The target was a spore coat protein U domain-containing protein.

Target sequence: MKLNRKAAALAAVLVAGAGSAMATDQDINLTATVAGFCRIGGSLTPTADTVNLDSLVTAGFITATQTDRTYAVICNKATDISLESQNGAMTTASASALNFENVINYTASTSGFATISAGSTATTATASGPESLGSTTRATPGSANIVVSITPIGNTDPLVEGVYQDTLRLSITPQ

Starting minibinder sequence: SRPKAIYIFIILDDEKNDKMTEFVNEKLRELSRQLAAGEISEEEFEEKIEELFEEAYERFVRGA

Here is the predicted structure of the unmutated complex.
Amino acid sequence: MKLNRKAAALAAVLVAGAGSAMATDQDINLTATVAGFCRIGGSLTPTADTVNLDSLVTAGFITATQTDRTYAVICNKATDISLESQNGAMTTASASALNFENVINYTASTSGFATISAGSTATTATASGPESLGSTTRATPGSANIVVSITPIGNTDPLVEGVYQDTLRLSITPQ
Amino acid sequence: SRPKAIYIFIILDDEKNDKMTEFVNEKLRELSRQLAAGEISEEEFEEKIEELFEEAYERFVRGA
Repeated sequence: MKLNRKAAALAAVLVAGAGSAMATDQDINLTATVAGFCRIGGSLTPTADTVNLDSLVTAGFITATQTDRTYAVICNKATDISLESQNGAMTTASASALNFENVINYTASTSGFATISAGSTATTATASGPESLGSTTRATPGSANIVVSITPIGNTDPLVEGVYQDTLRLSITPQ
Repeated sequence: SRPKAIYIFIILDDEKNDKMTEFVNEKLRELSRQLAAGEISEEEFEEKIEELFEEAYERFVRGA
């Protein structure tokens, strides 16, 4: 304990001939554990959002226009980040028909807090359940926005009438 | 450590009516209010989001 050098100097002056000052220190073991966490900060809907694509469809054809959503993220440790389509594409209950499509594929990517290169529902899925659109890691703690970019893939045949929906899950996991 | 998830509902409904989009947005506002008020936990919120996805799909996609 460094206090002993100062106390020993004073004790040597006051107590003639003292060799080493007796250490009266007691170690106090302080321990704390900080749990790993990620938080999505900011607004009223930190863990849920909607993207409506109605304006991108004309006469049964969807335009490949990128739509962005921005979320504030803070993680106090290294982080796994992933994108997953829940349906494998935007799906509808309307049956397919000759020369019509009944699925809307899209790409999704992230930037900012973490970068996931654009993944596509069209490369591996027939719209039959959950499909990973990519994952990455961030090696360090951080506080930054993550931007999720969603771009429909233009259809070659017109879409059948119907309501189309998918859910994109962005997962942010402290390692 | 429990993952945090953001669920992004990607919807194409009828541009003139936006019925599915309005339904989902209203439910999300209410769930967000309940979470902020401490009426539900984060775990309950995530469970209710998954239930909302299923409900909205059944009502507006299958029932369309």

All structures and effects on binding described here were computed, and none was tested experimentally.

The first change, Pro3Val, replaced a binder loop residue that rested against target Thr173. The variant showed greatly reduced predicted binding to the target. It could not be placed reliably in the complex, so its contacts were unknown. Proline restricts the backbone, and its ring may have steadied the entry into the binder's strand. The starting design remained the running best.

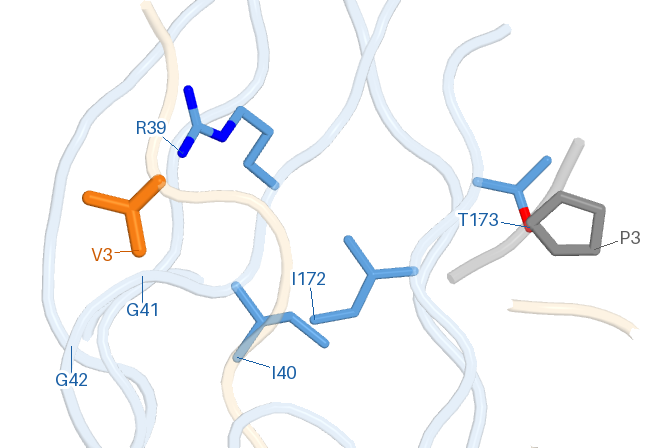
Pro3Val overlaid on the earlier pose near target Ile172 and Thr173, with the old side chain gray, the new one orange and target residues blue. Dashes in these pictures mark polar contacts in a single prediction; the text counts only contacts that most of the models share.

Ile10Lys altered a binder strand residue that packed against target Leu53, Met90, Tyr106 and Ile150 and shared a backbone hydrogen bond with Asp166. Predicted affinity declined steeply from the running best. No dependable binding arrangement emerged, probably because burying a charged amine among largely nonpolar side chains is costly.

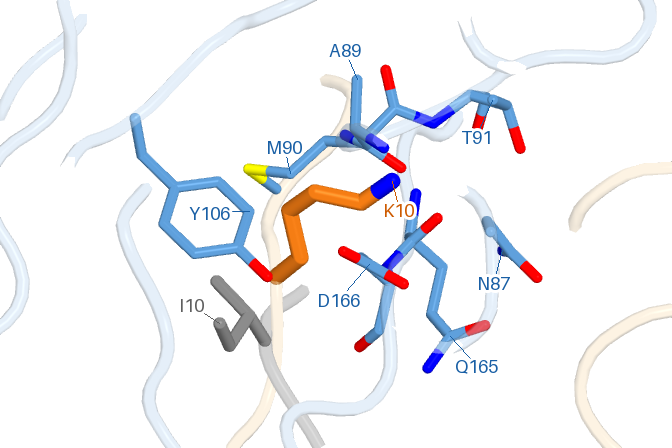
Ile10Lys overlaid on the earlier pose, with target Met90, Tyr106 and Asp166.

In the binder's first helix, Ser32Asp replaced a serine that only grazed target Thr45. This change counted as a loss for predicted binding. The variant's position on the target was uncertain, and so faint an original contact offered little explanation.

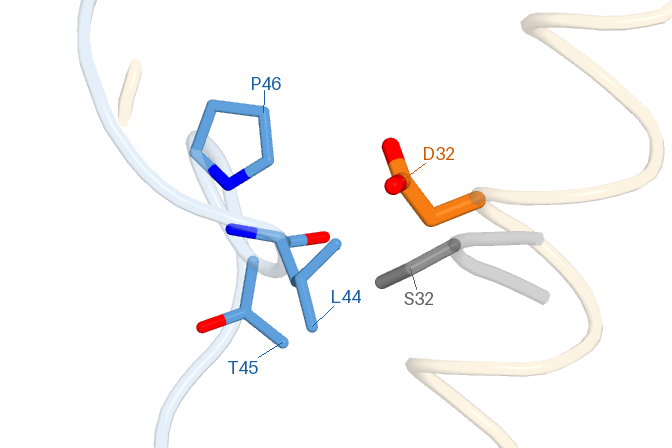
Ser32Asp overlaid on the earlier pose beside target Leu44, Thr45 and Pro46.

Ala5Gly removed the methyl group from a binder strand residue in light contact with target Ile40, Thr47, Arg169, Leu170 and Ser171. The net result was poorer predicted binding, with no well-defined complex. Glycine allows more backbone motion than alanine and may have loosened this part of the strand.

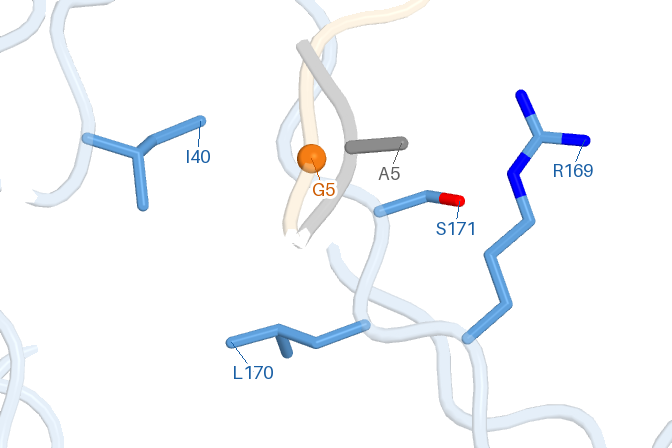
Ala5Gly with target Ile40, Arg169, Leu170 and Ser171.

Tyr7His put a smaller aromatic ring on the binder's strand. The tyrosine had lain against target Thr167 and Arg169, its backbone hydrogen-bonded to Thr47 and Asp49. The variant showed essentially unchanged predicted binding and was not carried forward. His7 kept the backbone bonds and the Arg169 contact, but not the packing on Thr167. Elsewhere, binder Leu35 reached target Thr45 and binder Phe45 reached target Pro46, while binder Phe9 left target Thr50. These gains and losses may have balanced.

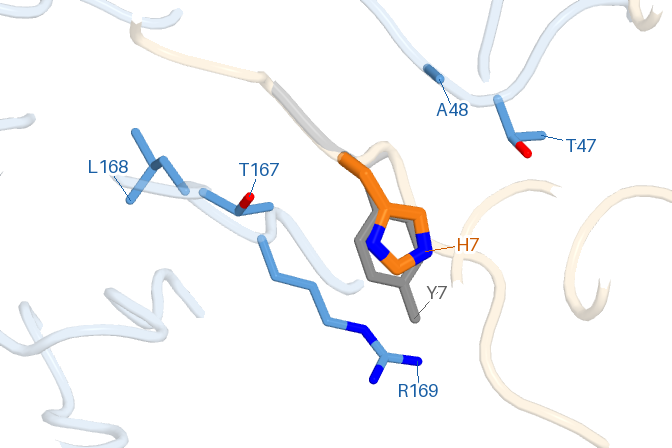
Tyr7His with target Thr47, Thr167 and Arg169.

Tyr7Asp exchanged the same binder ring, which covered target Thr167 and Arg169, for a short acidic side chain. Computed affinity fell far below that of the running best, and the variant had no reliable placement. Although a salt bridge to the arginine might have seemed plausible, the comparison with histidine suggested that a flat ring mattered more. Aspartate is also a poor strand former.

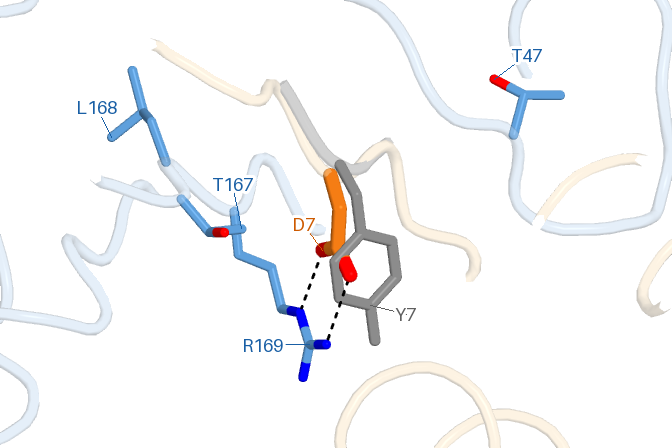
Tyr7Asp with target Thr167, Leu168 and Arg169.

Leu12Val shortened the last residue of the binder's strand, which touched target Leu53, Asp54, Val57 and Tyr164 and paired with the Tyr164 backbone. In the predictions, this was a setback for binding. The new contacts could not be established, but valine probably lacked the reach to fill this mostly hydrophobic site.

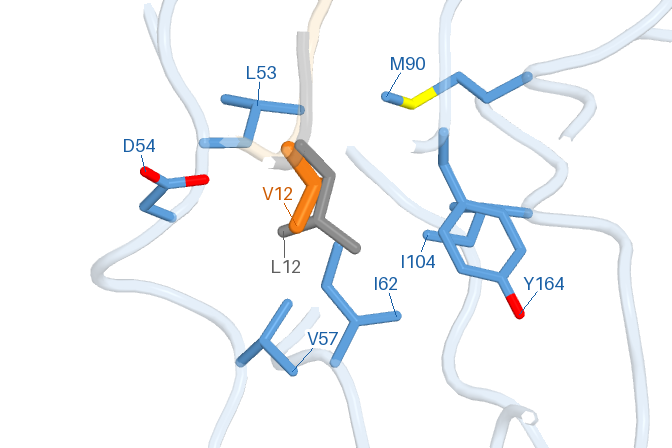
Leu12Val among target Leu53, Val57, Ile104 and Tyr164.

Ile10Pro introduced proline where the binder's isoleucine met target Leu53, Met90, Tyr106 and Ile150 and bonded to the Asp166 backbone. The outcome was weaker predicted binding, without a convincing bound structure. Proline has no amide hydrogen to donate and fits poorly within a strand, so it probably disturbed both pairing and packing.

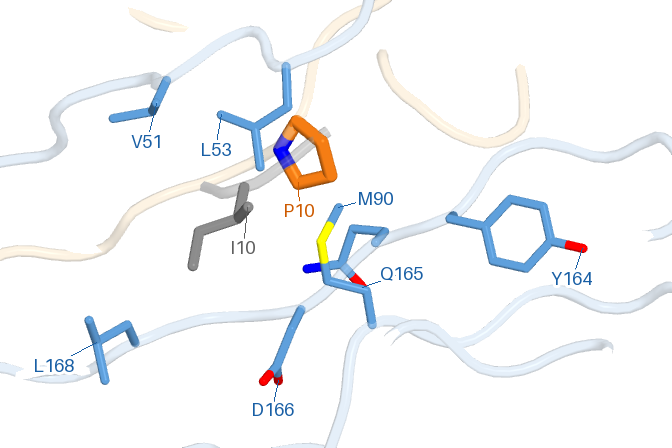
Ile10Pro with target Leu53, Met90 and Asp166.

Ile11Tyr enlarged the neighboring binder residue, whose contacts were backbone hydrogen bonds with target Val51 and Leu53. The variant showed sharply reduced binding in the model and found no settled position. A bulky ring may have been hard to accommodate where the two backbones needed to lie close together.

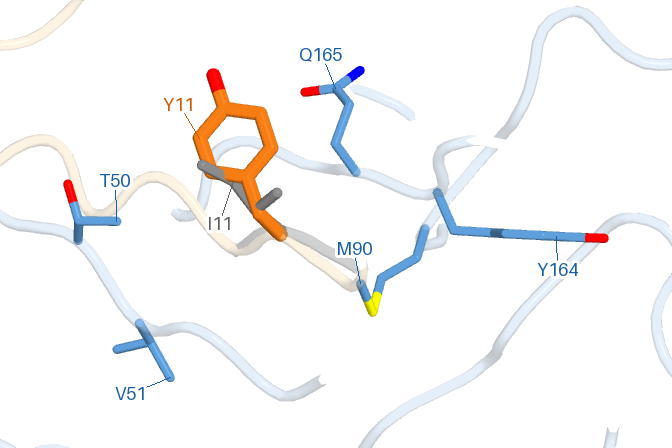
Ile11Tyr near target Val51, Tyr164 and Gln165.

Asn25Gln added a methylene group to a residue in the binder's first helix that had no persistent target contact. Expected affinity dropped relative to the running best. The modeled complex was uncertain, and the starting contacts did not explain the decline.

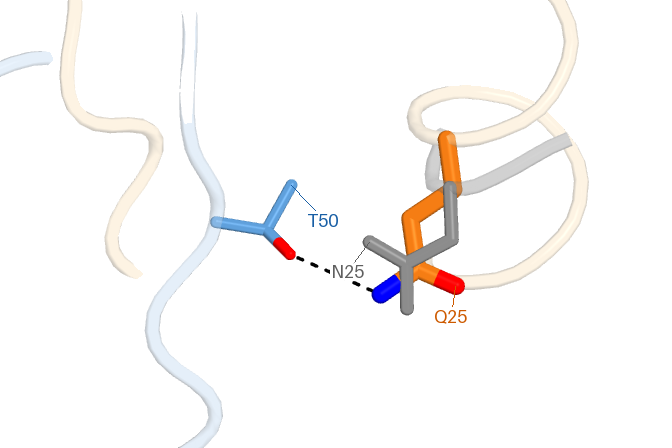
Asn25Gln with target Thr50.

Ile10Phe kept the binder side chain hydrophobic but made it aromatic, at the site lined by target Leu53, Met90, Tyr106 and Ile150. The change was judged unfavorable for predicted binding, and it yielded no trustworthy contacts. Taken with lysine and proline, it suggested that this site selected for shape as well as hydrophobicity, with branched isoleucine fitting better than a broad, rigid ring.

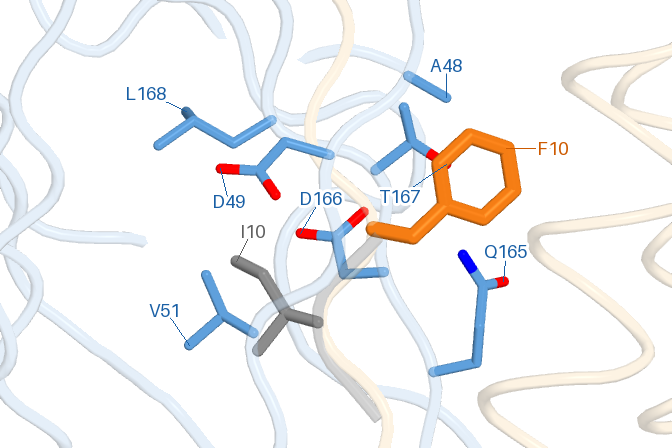
Ile10Phe with target Val51, Asp166 and Leu168.

In the binder's second helix, Tyr57Phe removed the hydroxyl from a residue that brushed target Thr91, Thr92, Ala93 and Gln165. The result was much poorer predicted binding, with no clear docking arrangement. The hydroxyl may have served these mostly polar neighbors, although such light contacts did not account for the size of the loss.

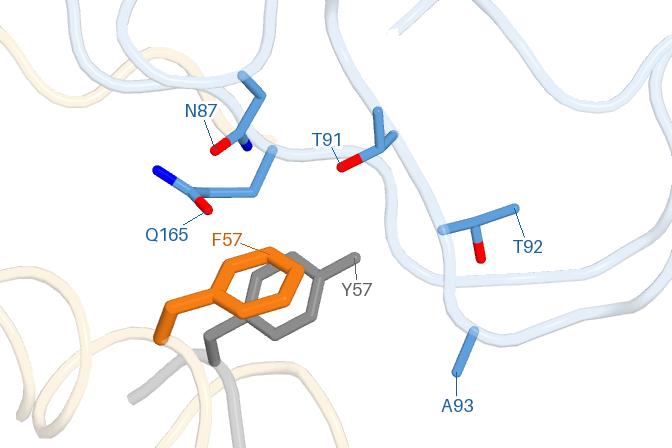
Tyr57Phe near target Thr91, Thr92, Ala93 and Gln165.

Phe45Leu, in the same binder helix, replaced a ring that made no lasting contact with the target. The variant showed reduced predicted binding and could not be positioned with confidence. The interface gave no direct explanation, though the ring might have supported the binder's own fold.

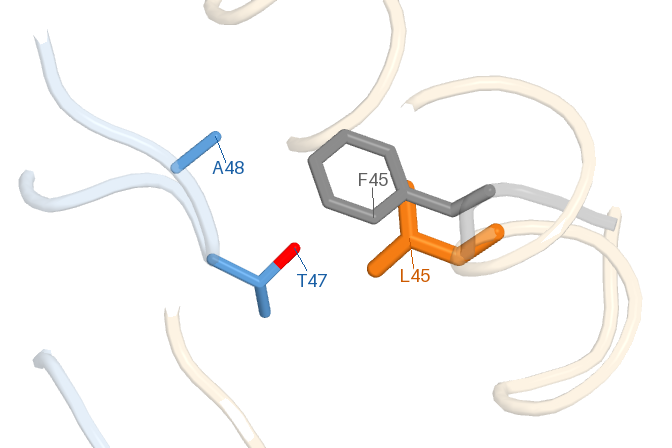
Phe45Leu with target Thr47 and Ala48.

Ile8Val trimmed one carbon from a binder strand residue that nestled against target Val51, Tyr71, Val148 and Leu168 and paired with the Leu168 backbone. Predicted affinity suffered a large decline from the running best. No reliable complex was obtained. Even this conservative change may have left a cavity in a closely fitted hydrophobic pocket.

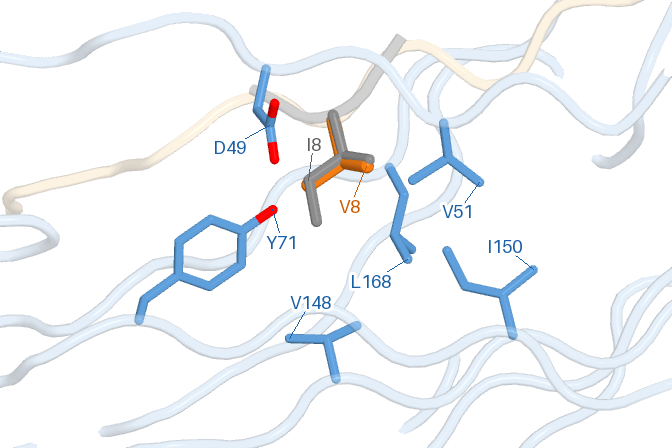
Ile8Val among target Val51, Tyr71, Val148 and Leu168.

Ile11Gly removed the side chain altogether from the binder residue whose backbone paired with target Val51 and Leu53. This was a major win for predicted binding, and the variant became the running best. Gly11 retained the pairing. Binder Tyr7 gained packing on target Ala48, binder Ile10 reached target Leu168, and binder Asp14 formed a hydrogen bond to the target Leu53 backbone, although binder Phe9 lost target Thr50. Removing bulk probably let the neighboring residues seat more closely, an interpretation consistent with the tyrosine result.

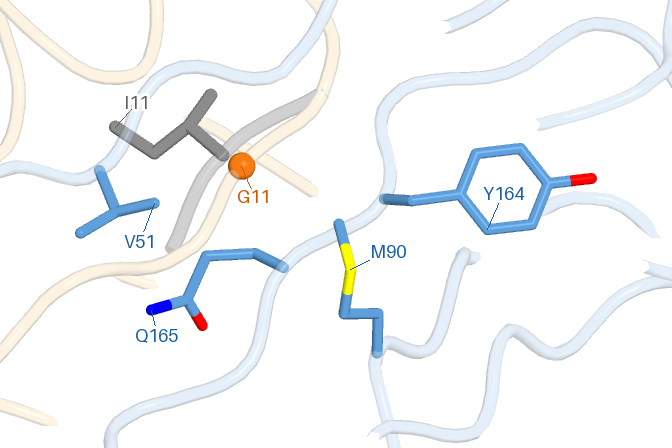
Ile11Gly with target Val51, Met90, Tyr164 and Gln165.

On the Gly11 background, Lys4Val changed the first residue of the binder's strand. The lysine had packed against target Cys38, Ile40 and Leu44 and paired with the Ile172 backbone. The net effect was improved predicted binding, and the running best now carried both changes. Val4 preserved those contacts and added target Thr45. An uncharged, β-branched side chain probably suited both the nonpolar patch and the strand conformation.

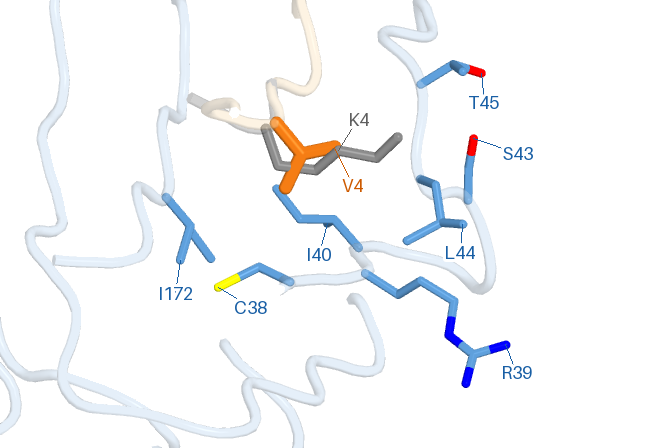
Lys4Val with target Cys38, Ile40, Leu44 and Thr45.

Asp13Tyr altered the binder loop just beyond the strand, where aspartate touched target Val163 and hydrogen-bonded through its backbone to Asp54. The variant showed far weaker predicted binding than the running best. Tyr13 kept the Asp54 bond but lay against target Thr50, Asn52 and Gln165. New contacts appeared elsewhere, including a hydrogen bond from binder Thr21 to target Thr50. However, binder Ile10 lost target Val51, and binder Asp14 lost target Asn52 and Leu53. Accommodating the ring apparently displaced more useful interactions.

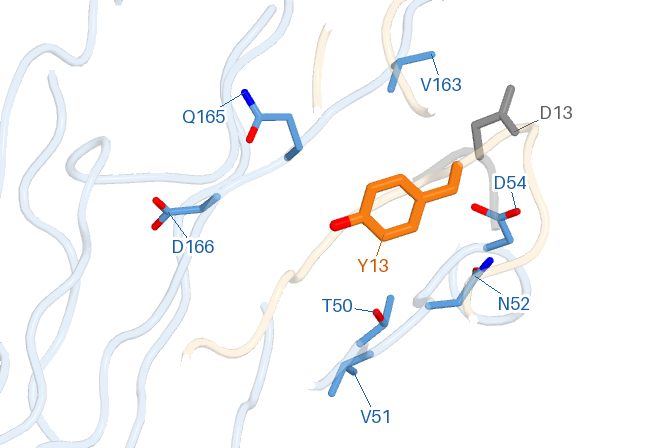
Asp13Tyr with target Thr50, Asn52, Asp54 and Gln165.

Ile6Asn placed a polar amide on the binder's strand, where isoleucine packed against target Ile40 and Tyr71 and paired with the Leu170 backbone. Modeled affinity fell sharply from the running best. Asn6 touched target Ile40 and Thr45, hydrogen-bonded to the backbones of Cys38 and Ser43, and paired with Ile172 instead of Leu170. Binder Val4, Ile10 and Leu12 also lost packing. The altered pairing suggested that this part of the strand had slipped out of register without its hydrophobic anchor.

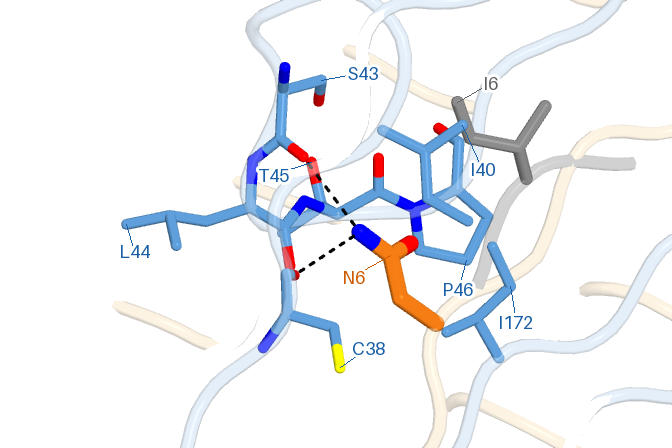
Ile6Asn near target Cys38, Ile40, Ser43 and Ile172, with the earlier binder overlaid on the new pose.

Gly11Val gave a branched side chain to the binder residue that met target Val51 and Leu53 through its backbone alone. The change amounted to a heavy loss for predicted binding. Val11 kept the pairing and added packing on target Asn52 and Gln165, while binder Leu12, Asn17 and Thr21 also gained contacts. Yet binder Val4, Tyr7 and Ile10 lost their packing on target Thr45, Pro46 and Val51, respectively. As with isoleucine and tyrosine, bulk here probably disturbed the seating of the strand.

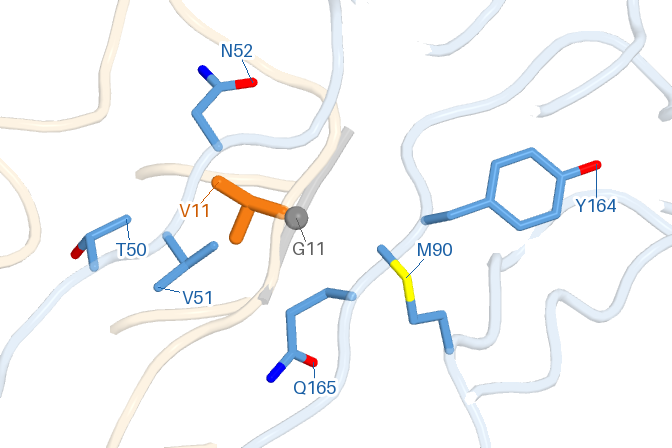
Gly11Val with target Val51, Asn52 and Gln165.

The best design overall was Lys4Val+Ile11Gly, which had a confidently modeled interface and was predicted to bind far better than the starting design.

Final binder sequence: SRPVAIYIFIGLDDEKNDKMTEFVNEKLRELSRQLAAGEISEEEFEEKIEELFEEAYERFVRGA

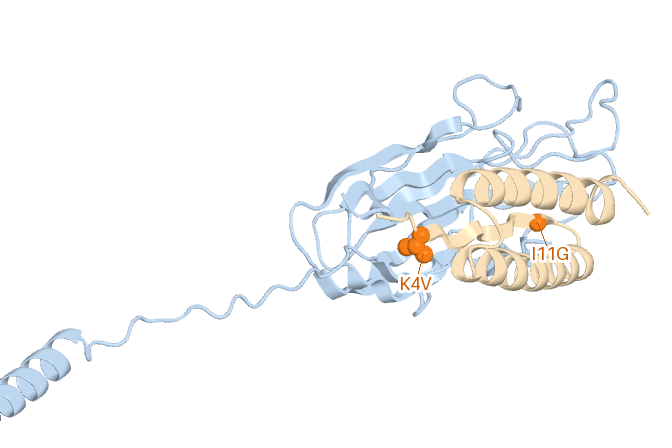
The final complex, with the target pale blue, the binder pale orange and the changes Lys4Val+Ile11Gly marked by orange spheres.

For this target, the predictions favored a binder strand that paired along both edges, with target Thr47 to Leu53 on one side and Tyr164 to Ile172 on the other. Alternating aliphatic side chains anchored it. Binder Val4 covered target Cys38 and Ile40, binder Ile6 and Ile8 packed around target Tyr71, binder Ile10 met target Met90 and Tyr106, and binder Leu12 reached target Val57 and Tyr164. Between these anchors, the favored binder residues were alanine over glycine at position 5, an aromatic ring at 7 and glycine at 11. Binder Pro3 and Asp13 were best retained at the strand's ends, as were the helix residues Asn25, Ser32, Phe45 and Tyr57, all of which touched the target in the final model.

The predictions disfavored shortening the anchors, replacing them with polar or charged residues, placing proline or phenylalanine at binder position 10, and adding bulk at 11 or 13. Extra contacts did not improve predicted binding when they came at the expense of the anchors' fit.